Side chains at the interface of a minibinder and a response regulator

The starting design is a 65-residue minibinder that lays two helices against a bacterial response regulator. These structures and binding outcomes all come from prediction, and none has been measured.

Target sequence: MIKRSRSSRQAADSALTILIAERDPFMRDTLARSLGDRYQVEFVTSGQELVETARRHPPDLIILEILLPEKDGLQVCRELRKEARLAGVPVLVFSMLEMQDRALQAGATAFLKKPLRKSQMLLTIEQLLSGESATNGKVP

Starting binder sequence: MTAEERLELRLKEVVENAEKKRKKHIEEEGMSPEESEALSAFMKRSVKGQKEFYRKEHEEKKKLQ

In silico complex, binder last:
Amino acid sequence: MIKRSRSSRQAADSALTILIAERDPFMRDTLARSLGDRYQVEFVTSGQELVETARRHPPDLIILEILLPEKDGLQVCRELRKEARLAGVPVLVFSMLEMQDRALQAGATAFLKKPLRKSQMLLTIEQLLSGESATNGKVP
Amino acid sequence: MTAEERLELRLKEVVENAEKKRKKHIEEEGMSPEESEALSAFMKRSVKGQKEFYRKEHEEKKKLQ
Repeated sequence: MIKRSRSSRQAADSALTILIAERDPFMRDTLARSLGDRYQVEFVTSGQELVETARRHPPDLIILEILLPEKDGLQVCRELRKEARLAGVPVLVFSMLEMQDRALQAGATAFLKKPLRKSQMLLTIEQLLSGESATNGKVP
Repeated sequence: MTAEERLELRLKEVVENAEKKRKKHIEEEGMSPEESEALSAFMKRSVKGQKEFYRKEHEEKKKLQ
């Protein structure tokens, strides 16, 4: 495999990347503190910016709030699934809105309701990044 | 119940659920006074956004009818 051995790519740092669309500064700060030690985290504040950024640098995980300006997170989900290069990227919808069924129908990989305990959020993110869909039945 | 009455009940639920979830989260996470205040401000902004979303959705459904 060319990602080659992990040792041969040591200088490049193998941190996984997470692209997050979140308009609220409190939530961006919370997510940065929770995830920044483990992952390369990038924030955008609109759905349109999320799609444009993901096209340039496909991330390992996308996290979306539904309440986004211009293009809401459900519309973003649908758009991402139409992109062949991005169709395999897991999408977590993390929202104040109680919209699990609609998020999954729009193409989200998982849904979490805000606010959520840090440990529960991290567990879900780890599962998504491992490539497991709902095989364990543990995703809510 | 009319569609308008159904919308009003949903908006009321948004407020009530936000209050319950805020209190539960503060208790479970053991938040400082500063963190709790920031969470409260976030929840207020979120309630406003949720209300706007449901109102907009209601108006769009009327147009599709």

The binder's first helix meets the target around E98 and the loop from P115 to R117. Its second helix runs across target F26, M27, M96, L97, M99 and L67, a mostly nonpolar surface, with salt bridges to target D24 and R102. Each trial mutates the reference, meaning the best design so far.

Problem: Trial 1 changes A to Y at position 38 and F to E at position 53. Binder A38 touches target F26, and F53 rests on target L67, L97 and M99. What happens?

Solution: The model rates the variant far less likely to bind and cannot place it confidently. A carboxylate probably suits that nonpolar patch poorly, though the bulkier Y38 could also contribute. Both mutations are dropped.

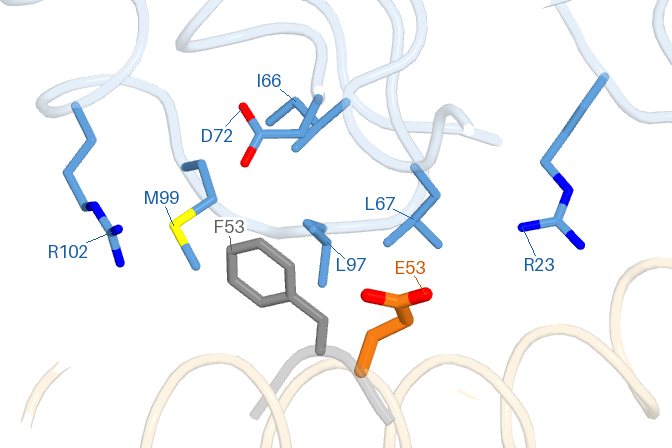
F to E at position 53, overlaid on the reference pose near target L67, L97 and M99, with the old side chain gray, the new one orange and target residues blue. Throughout, dashed lines are the polar contacts of just the one model drawn; the discussion ignores those that don't recur across predictions.

Problem: Trial 2 changes H to F at position 25, where the first helix lies against target P115 and L116. How does the design respond?

Solution: Predicted binding improves, and this becomes the reference. F25 keeps both contacts and adds target R117, while binder K21 no longer sits close to the like charge of target K113. A larger, nonpolar ring seems to cover the proline, the leucine and arginine's hydrocarbon stem better.

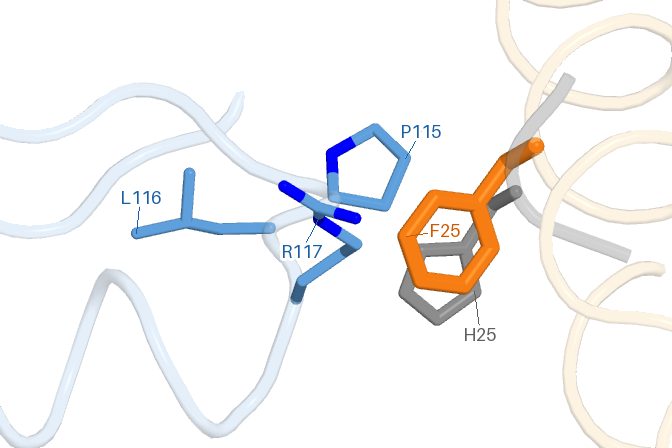
H to F at position 25, beside target P115, L116 and R117.

Problem: Trial 3 changes F to V at position 25 and F to L at position 42. Binder F25 covers target P115 to R117, while F42 nestles among target D24, F26, M27 and M96. What follows?

Solution: Predicted binding falls sharply, with no reliable pose, so the reference stays. Both replacements remain hydrophobic but offer less surface, which may leave gaps. Their effects cannot be separated.

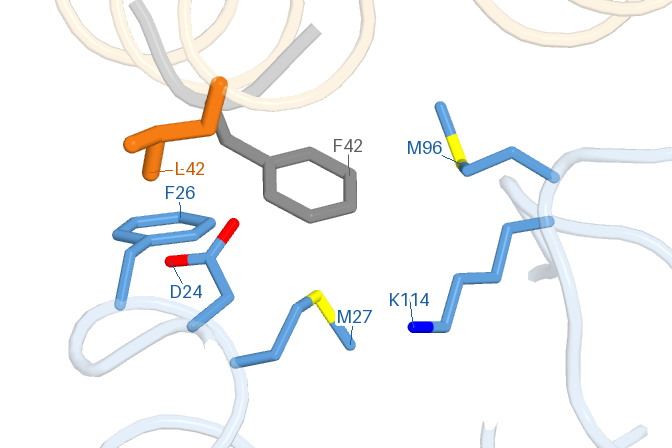
F to L at position 42, among target D24, F26, M27 and M96.

Problem: Trial 4 changes L to G at position 39 and Q to V at position 50. Binder L39 leans on target F26, and Q50 on target M96 and L97. How does this pair fare?

Solution: It is much less likely to bind, by the model, and is discarded. V50 keeps the same partners, but G39 hardly reaches F26. Binder F25 loses R117, and K21 loses its salt bridge to target E98 and nears K113 again. Glycine removes packing surface and tends to weaken helices, though valine, also a modest helix former, may share responsibility.

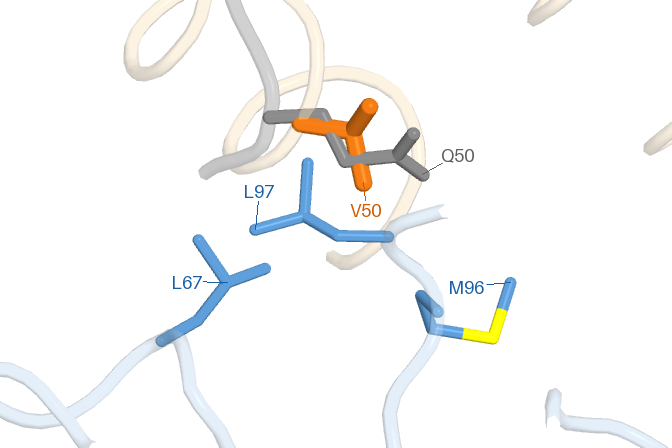
Q to V at position 50, near target L67, M96 and L97.

Problem: Trial 5 changes F to Y at position 53, adding a hydroxyl to the ring that contacts target L67, L97 and M99. What is the effect?

Solution: Predicted binding is greatly reduced, and the pose becomes uncertain. The site may lack room or a hydrogen-bonding partner for the hydroxyl. Together with trial 1, this suggests a preference for a wholly nonpolar side chain, and F53 stays.

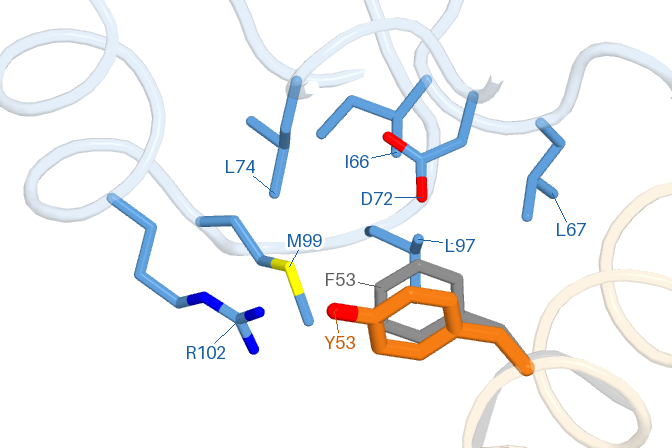
Y in place of F at position 53, overlaid on the reference pose near target I66, L67, D72, L97 and M99.

Problem: Trial 6 changes F to L at position 25 and Q to L at position 50. The old residues touch target P115 to R117, and M96 and L97, respectively. What do two leucines do?

Solution: The model finds binding far less likely, and neither is kept. L50 retains its partners, but L25 misses L116. Binder K21 trades its E98 salt bridge for proximity to target K113, and Y54 loses target M99. Either mutation could be shifting the fit along both helices.

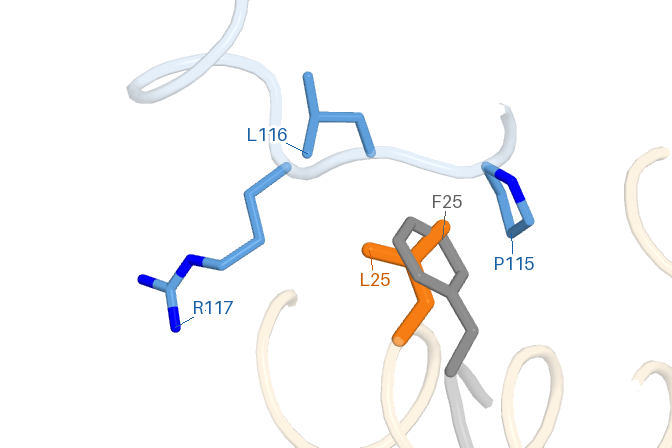
F to L at position 25, beside target P115, L116 and R117.

Problem: Trial 7 changes Q to N at position 50 and E to D at position 57. Binder Q50 contacts target M96 and L97, and E57 pairs with target R102. What comes of shortening each by one carbon?

Solution: Predicted binding drops steeply, without a dependable pose, and the reference stands. The functional groups are preserved, so lost reach or the lower helix propensity of N and D may be responsible.

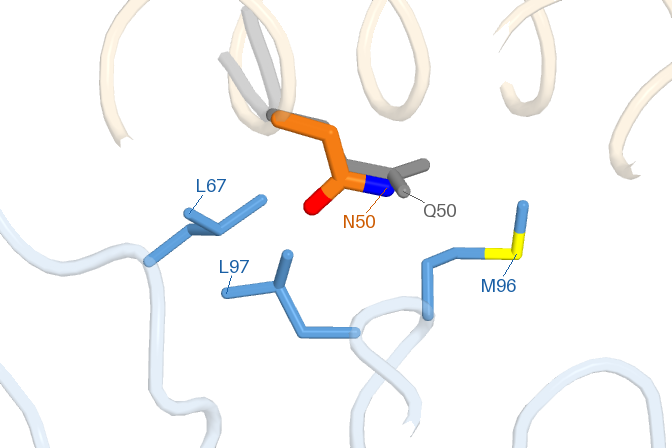
Q to N at position 50, overlaid on the reference pose near target L67, M96 and L97.

Problem: Trial 8 changes M to P at position 1 and L to F at position 39. Binder M1 has no lasting target contact, while L39 touches target F26. What is the result?

Solution: The variant is more likely to bind, by the model, and both mutations enter the reference. F39 keeps F26 and also reaches target P115, while P1 makes no stable contact. The ring spanning two hydrophobic residues is the plausible cause, although it is not tested alone.

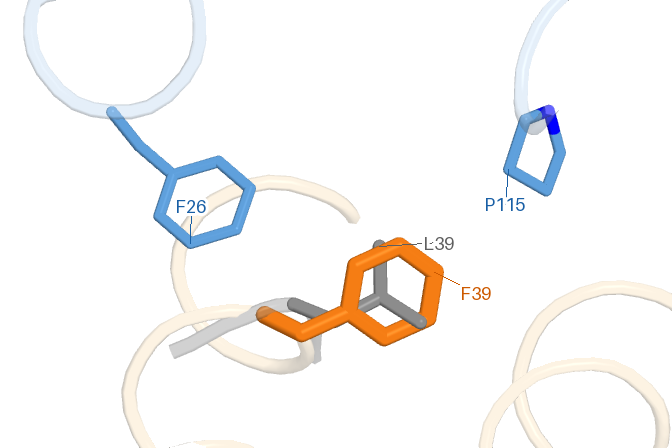
L to F at position 39, with target F26 and P115.

Problem: Trial 9 changes F to Y at position 25 and E to Y at position 28. Binder F25 lies on target P115 to R117, and E28 only grazes R117. How do the tyrosines fare?

Solution: Predicted binding is reduced, so both are dropped. Y25 keeps P115 and L116 and hydrogen-bonds to the L116 backbone, but loses R117, which Y28 now contacts. The new bond may not repay the cost of taking a hydroxyl out of water, or losing the negative charge near R117 may matter.

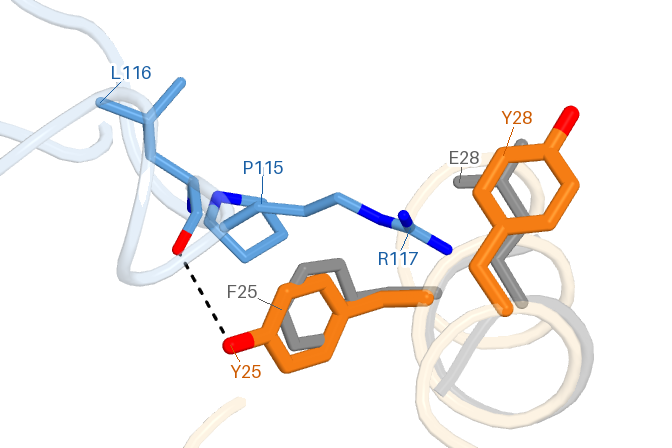
F to Y at position 25 and E to Y at position 28, near target P115, L116 and R117.

Problem: Trial 10 changes R to K at position 10, a first-helix residue with no consistent target contact. Does it matter?

Solution: Predicted binding is essentially unchanged, and R10 stays. K10 also makes no regular contact, as might be expected for a like-charged swap away from the interface.

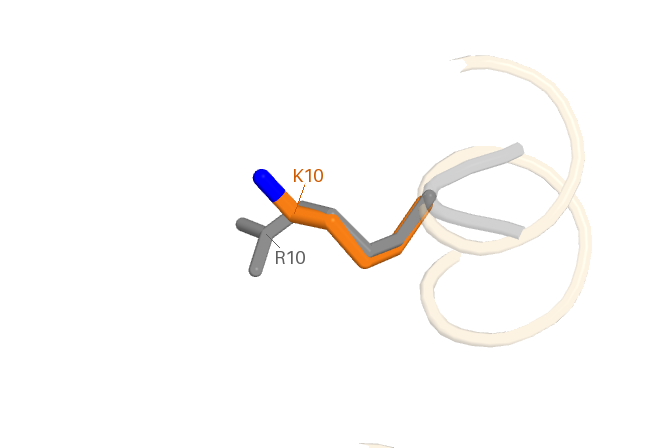
R to K at position 10, with no target residue close enough to draw.

Problem: Trial 11 changes R to H at position 45, where the binder forms a salt bridge with target D24. What happens?

Solution: The model considers this design less likely to bind, and R45 is retained. H45 only brushes D24. Shorter and usually uncharged, histidine probably cannot reproduce arginine's pairing with the carboxylate.

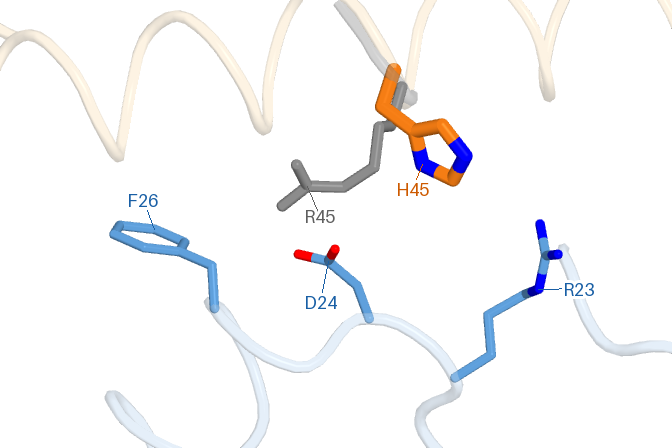
R to H at position 45, near target R23, D24 and F26.

Problem: Trial 12 changes K to I at position 21. Binder K21 pairs with target E98 and rests against P115. How does a hydrocarbon side chain perform?

Solution: Predicted binding is much reduced, no pose is trustworthy, and K21 stays. Lysine seems to do two jobs, packing with its stem and pairing with its charged tip. Isoleucine has neither the length nor the charge.

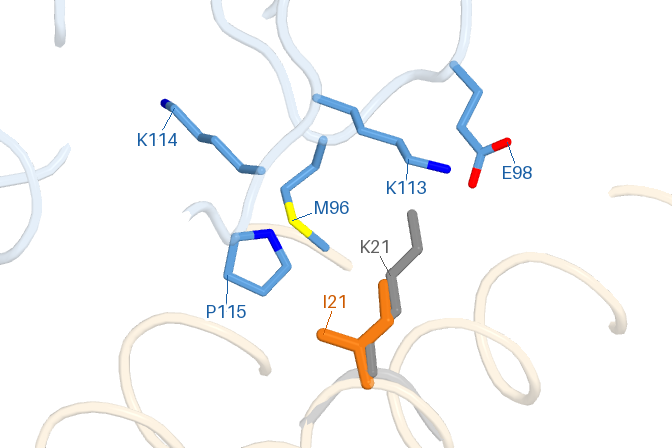
K to I at position 21, overlaid on the reference pose near target E98, K113 and P115.

Problem: Trial 13 changes E to A at position 29, which forms a salt bridge with target R117. What is the consequence?

Solution: Binding is about as likely as before, by the model, and the reference keeps E29. A29 has no sustained target contact, so this bridge appears dispensable, perhaps because water competes well for both charges.

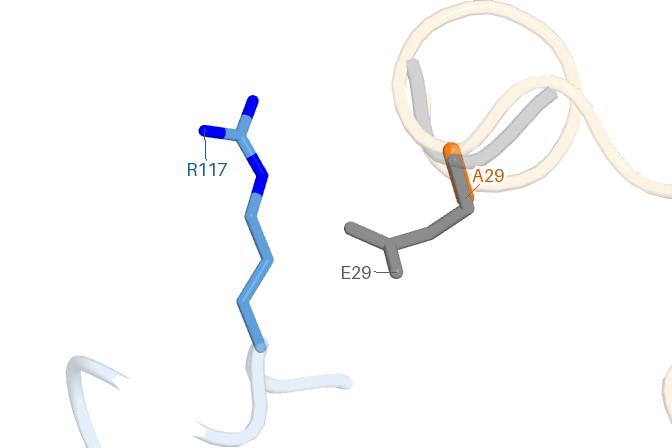
E to A at position 29, with target R117.

Problem: Trial 14 changes E to Q at position 29 and F to L at position 42. Binder E29 pairs with target R117, and F42 contacts target D24, F26, M27 and M96. What do you expect?

Solution: A large fall in predicted binding leaves no credible pose, and the pair is rejected. Since position 29 tolerates alanine, losing the F42 ring is the likelier cause.

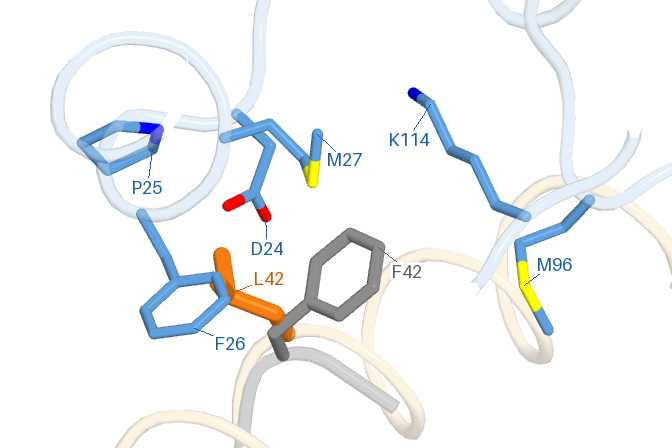
F to L at position 42, overlaid on the reference pose among target D24, F26, M27 and M96.

Problem: Trial 15 changes Y to F at position 54, removing the hydroxyl from a ring that lies on target L97 and M99. What follows?

Solution: Predicted binding holds roughly steady, and Y54 remains. F54 touches the same two residues, suggesting that the ring supplies the packing and the hydroxyl adds little.

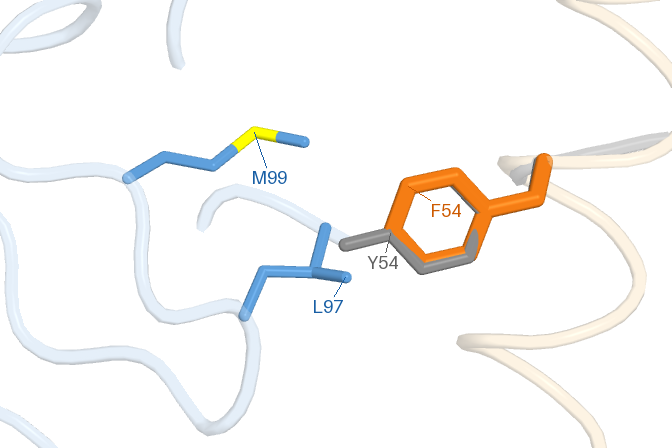
Y to F at position 54, against target L97 and M99.

Problem: Trial 16 changes M to I at position 43 and F to D at position 53. In the current reference, M43 touches target M96, and F53 touches target I66, L67, D72, L97 and M99. How does the variant do?

Solution: It is far less likely to bind, by the model, which finds no convincing placement. Aspartate would bring a charge into a largely hydrophobic site, near the like charge of D72. That fits the other results at position 53, but branched I43 may also interfere. Neither is kept.

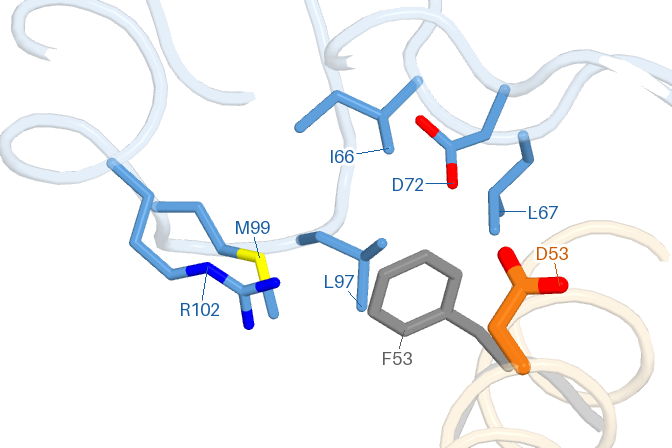
F to D at position 53, overlaid on the reference pose near target I66, L67, D72, L97 and M99.

Problem: Trial 17 changes R to K at position 45, exchanging one positive residue for another opposite its salt-bridge partner, target D24. What is the outcome?

Solution: Predicted binding declines severely, the pose is unreliable, and R45 stays. Charge alone seems insufficient, and arginine's reach and forked hydrogen bonding may be what matter. The contacts do not explain why lysine fares worse than histidine.

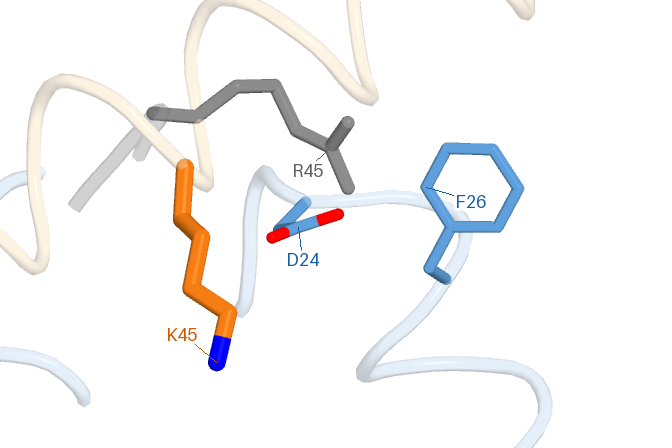
R to K at position 45, near target D24 and F26.

Problem: Trial 18 changes F to N at position 25 and E to I at position 28. Binder F25 covers target P115 to R117, while E28 skims R117. How does this combination fare?

Solution: The model makes binding much less likely and gives no firm pose, so the reference holds. Small, polar asparagine probably covers the loop poorly, though the part played by I28 is unknown.

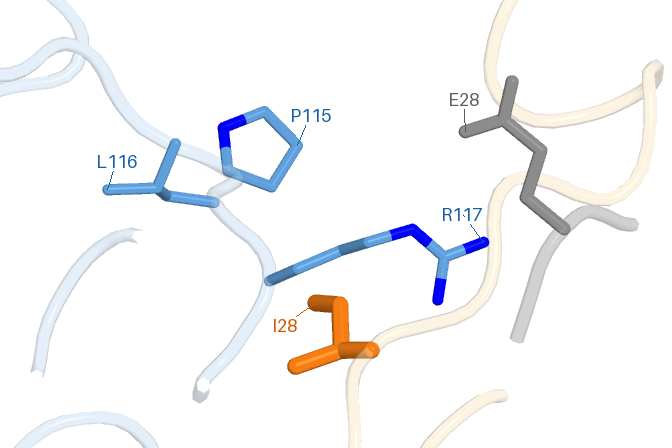
E to I at position 28, overlaid on the reference pose near target P115, L116 and R117.

Problem: Trial 19 changes E to V at position 28 and F to L at position 42. Binder E28 lightly touches target R117, and F42 sits among target D24, F26, M27 and M96. What happens?

Solution: Predicted binding is again greatly reduced, with the pose in doubt, and both are dropped. L42 has now fared badly with three different companion mutations, which implicates it without isolating it.

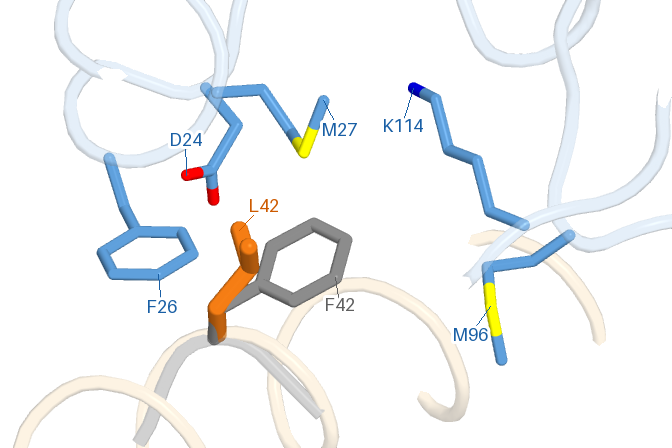
F to L at position 42, overlaid on the reference pose beside target D24, F26, M27 and M96.

The best design is the reference from trial 8, carrying P1, F25 and F39. By the model, it is far more likely to bind than the start, and its interface is confidently predicted.

Final binder sequence: PTAEERLELRLKEVVENAEKKRKKFIEEEGMSPEESEAFSAFMKRSVKGQKEFYRKEHEEKKKLQ

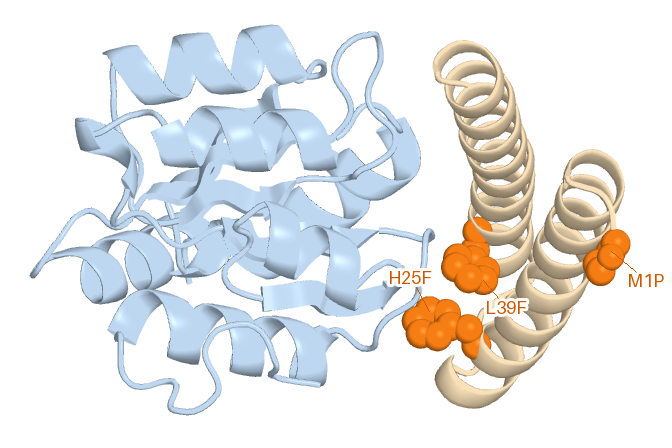
The final complex, with the target pale blue, the binder pale orange and the side chains that differ from the start as orange spheres.

Against this target, the predictions favor phenylalanine at binder position 25 on the target's P115 to R117 loop, and at 53 against L67, L97 and M99. Paired mutations suggest the same for position 39, spanning target F26 and P115, and position 42, among F26, M27 and M96. Position 54 accepts either Y or F.

They also favor binder K21 facing target E98, and specifically arginine at 45 facing target D24, whereas the salt bridge from position 29 appears optional. Binder Q50 and E57 are sensible to keep, though neither is tested alone. The changes to avoid are shrinking the interface rings, adding a hydroxyl or negative charge at 53, and assuming that a replacement of the same charge will do the same job.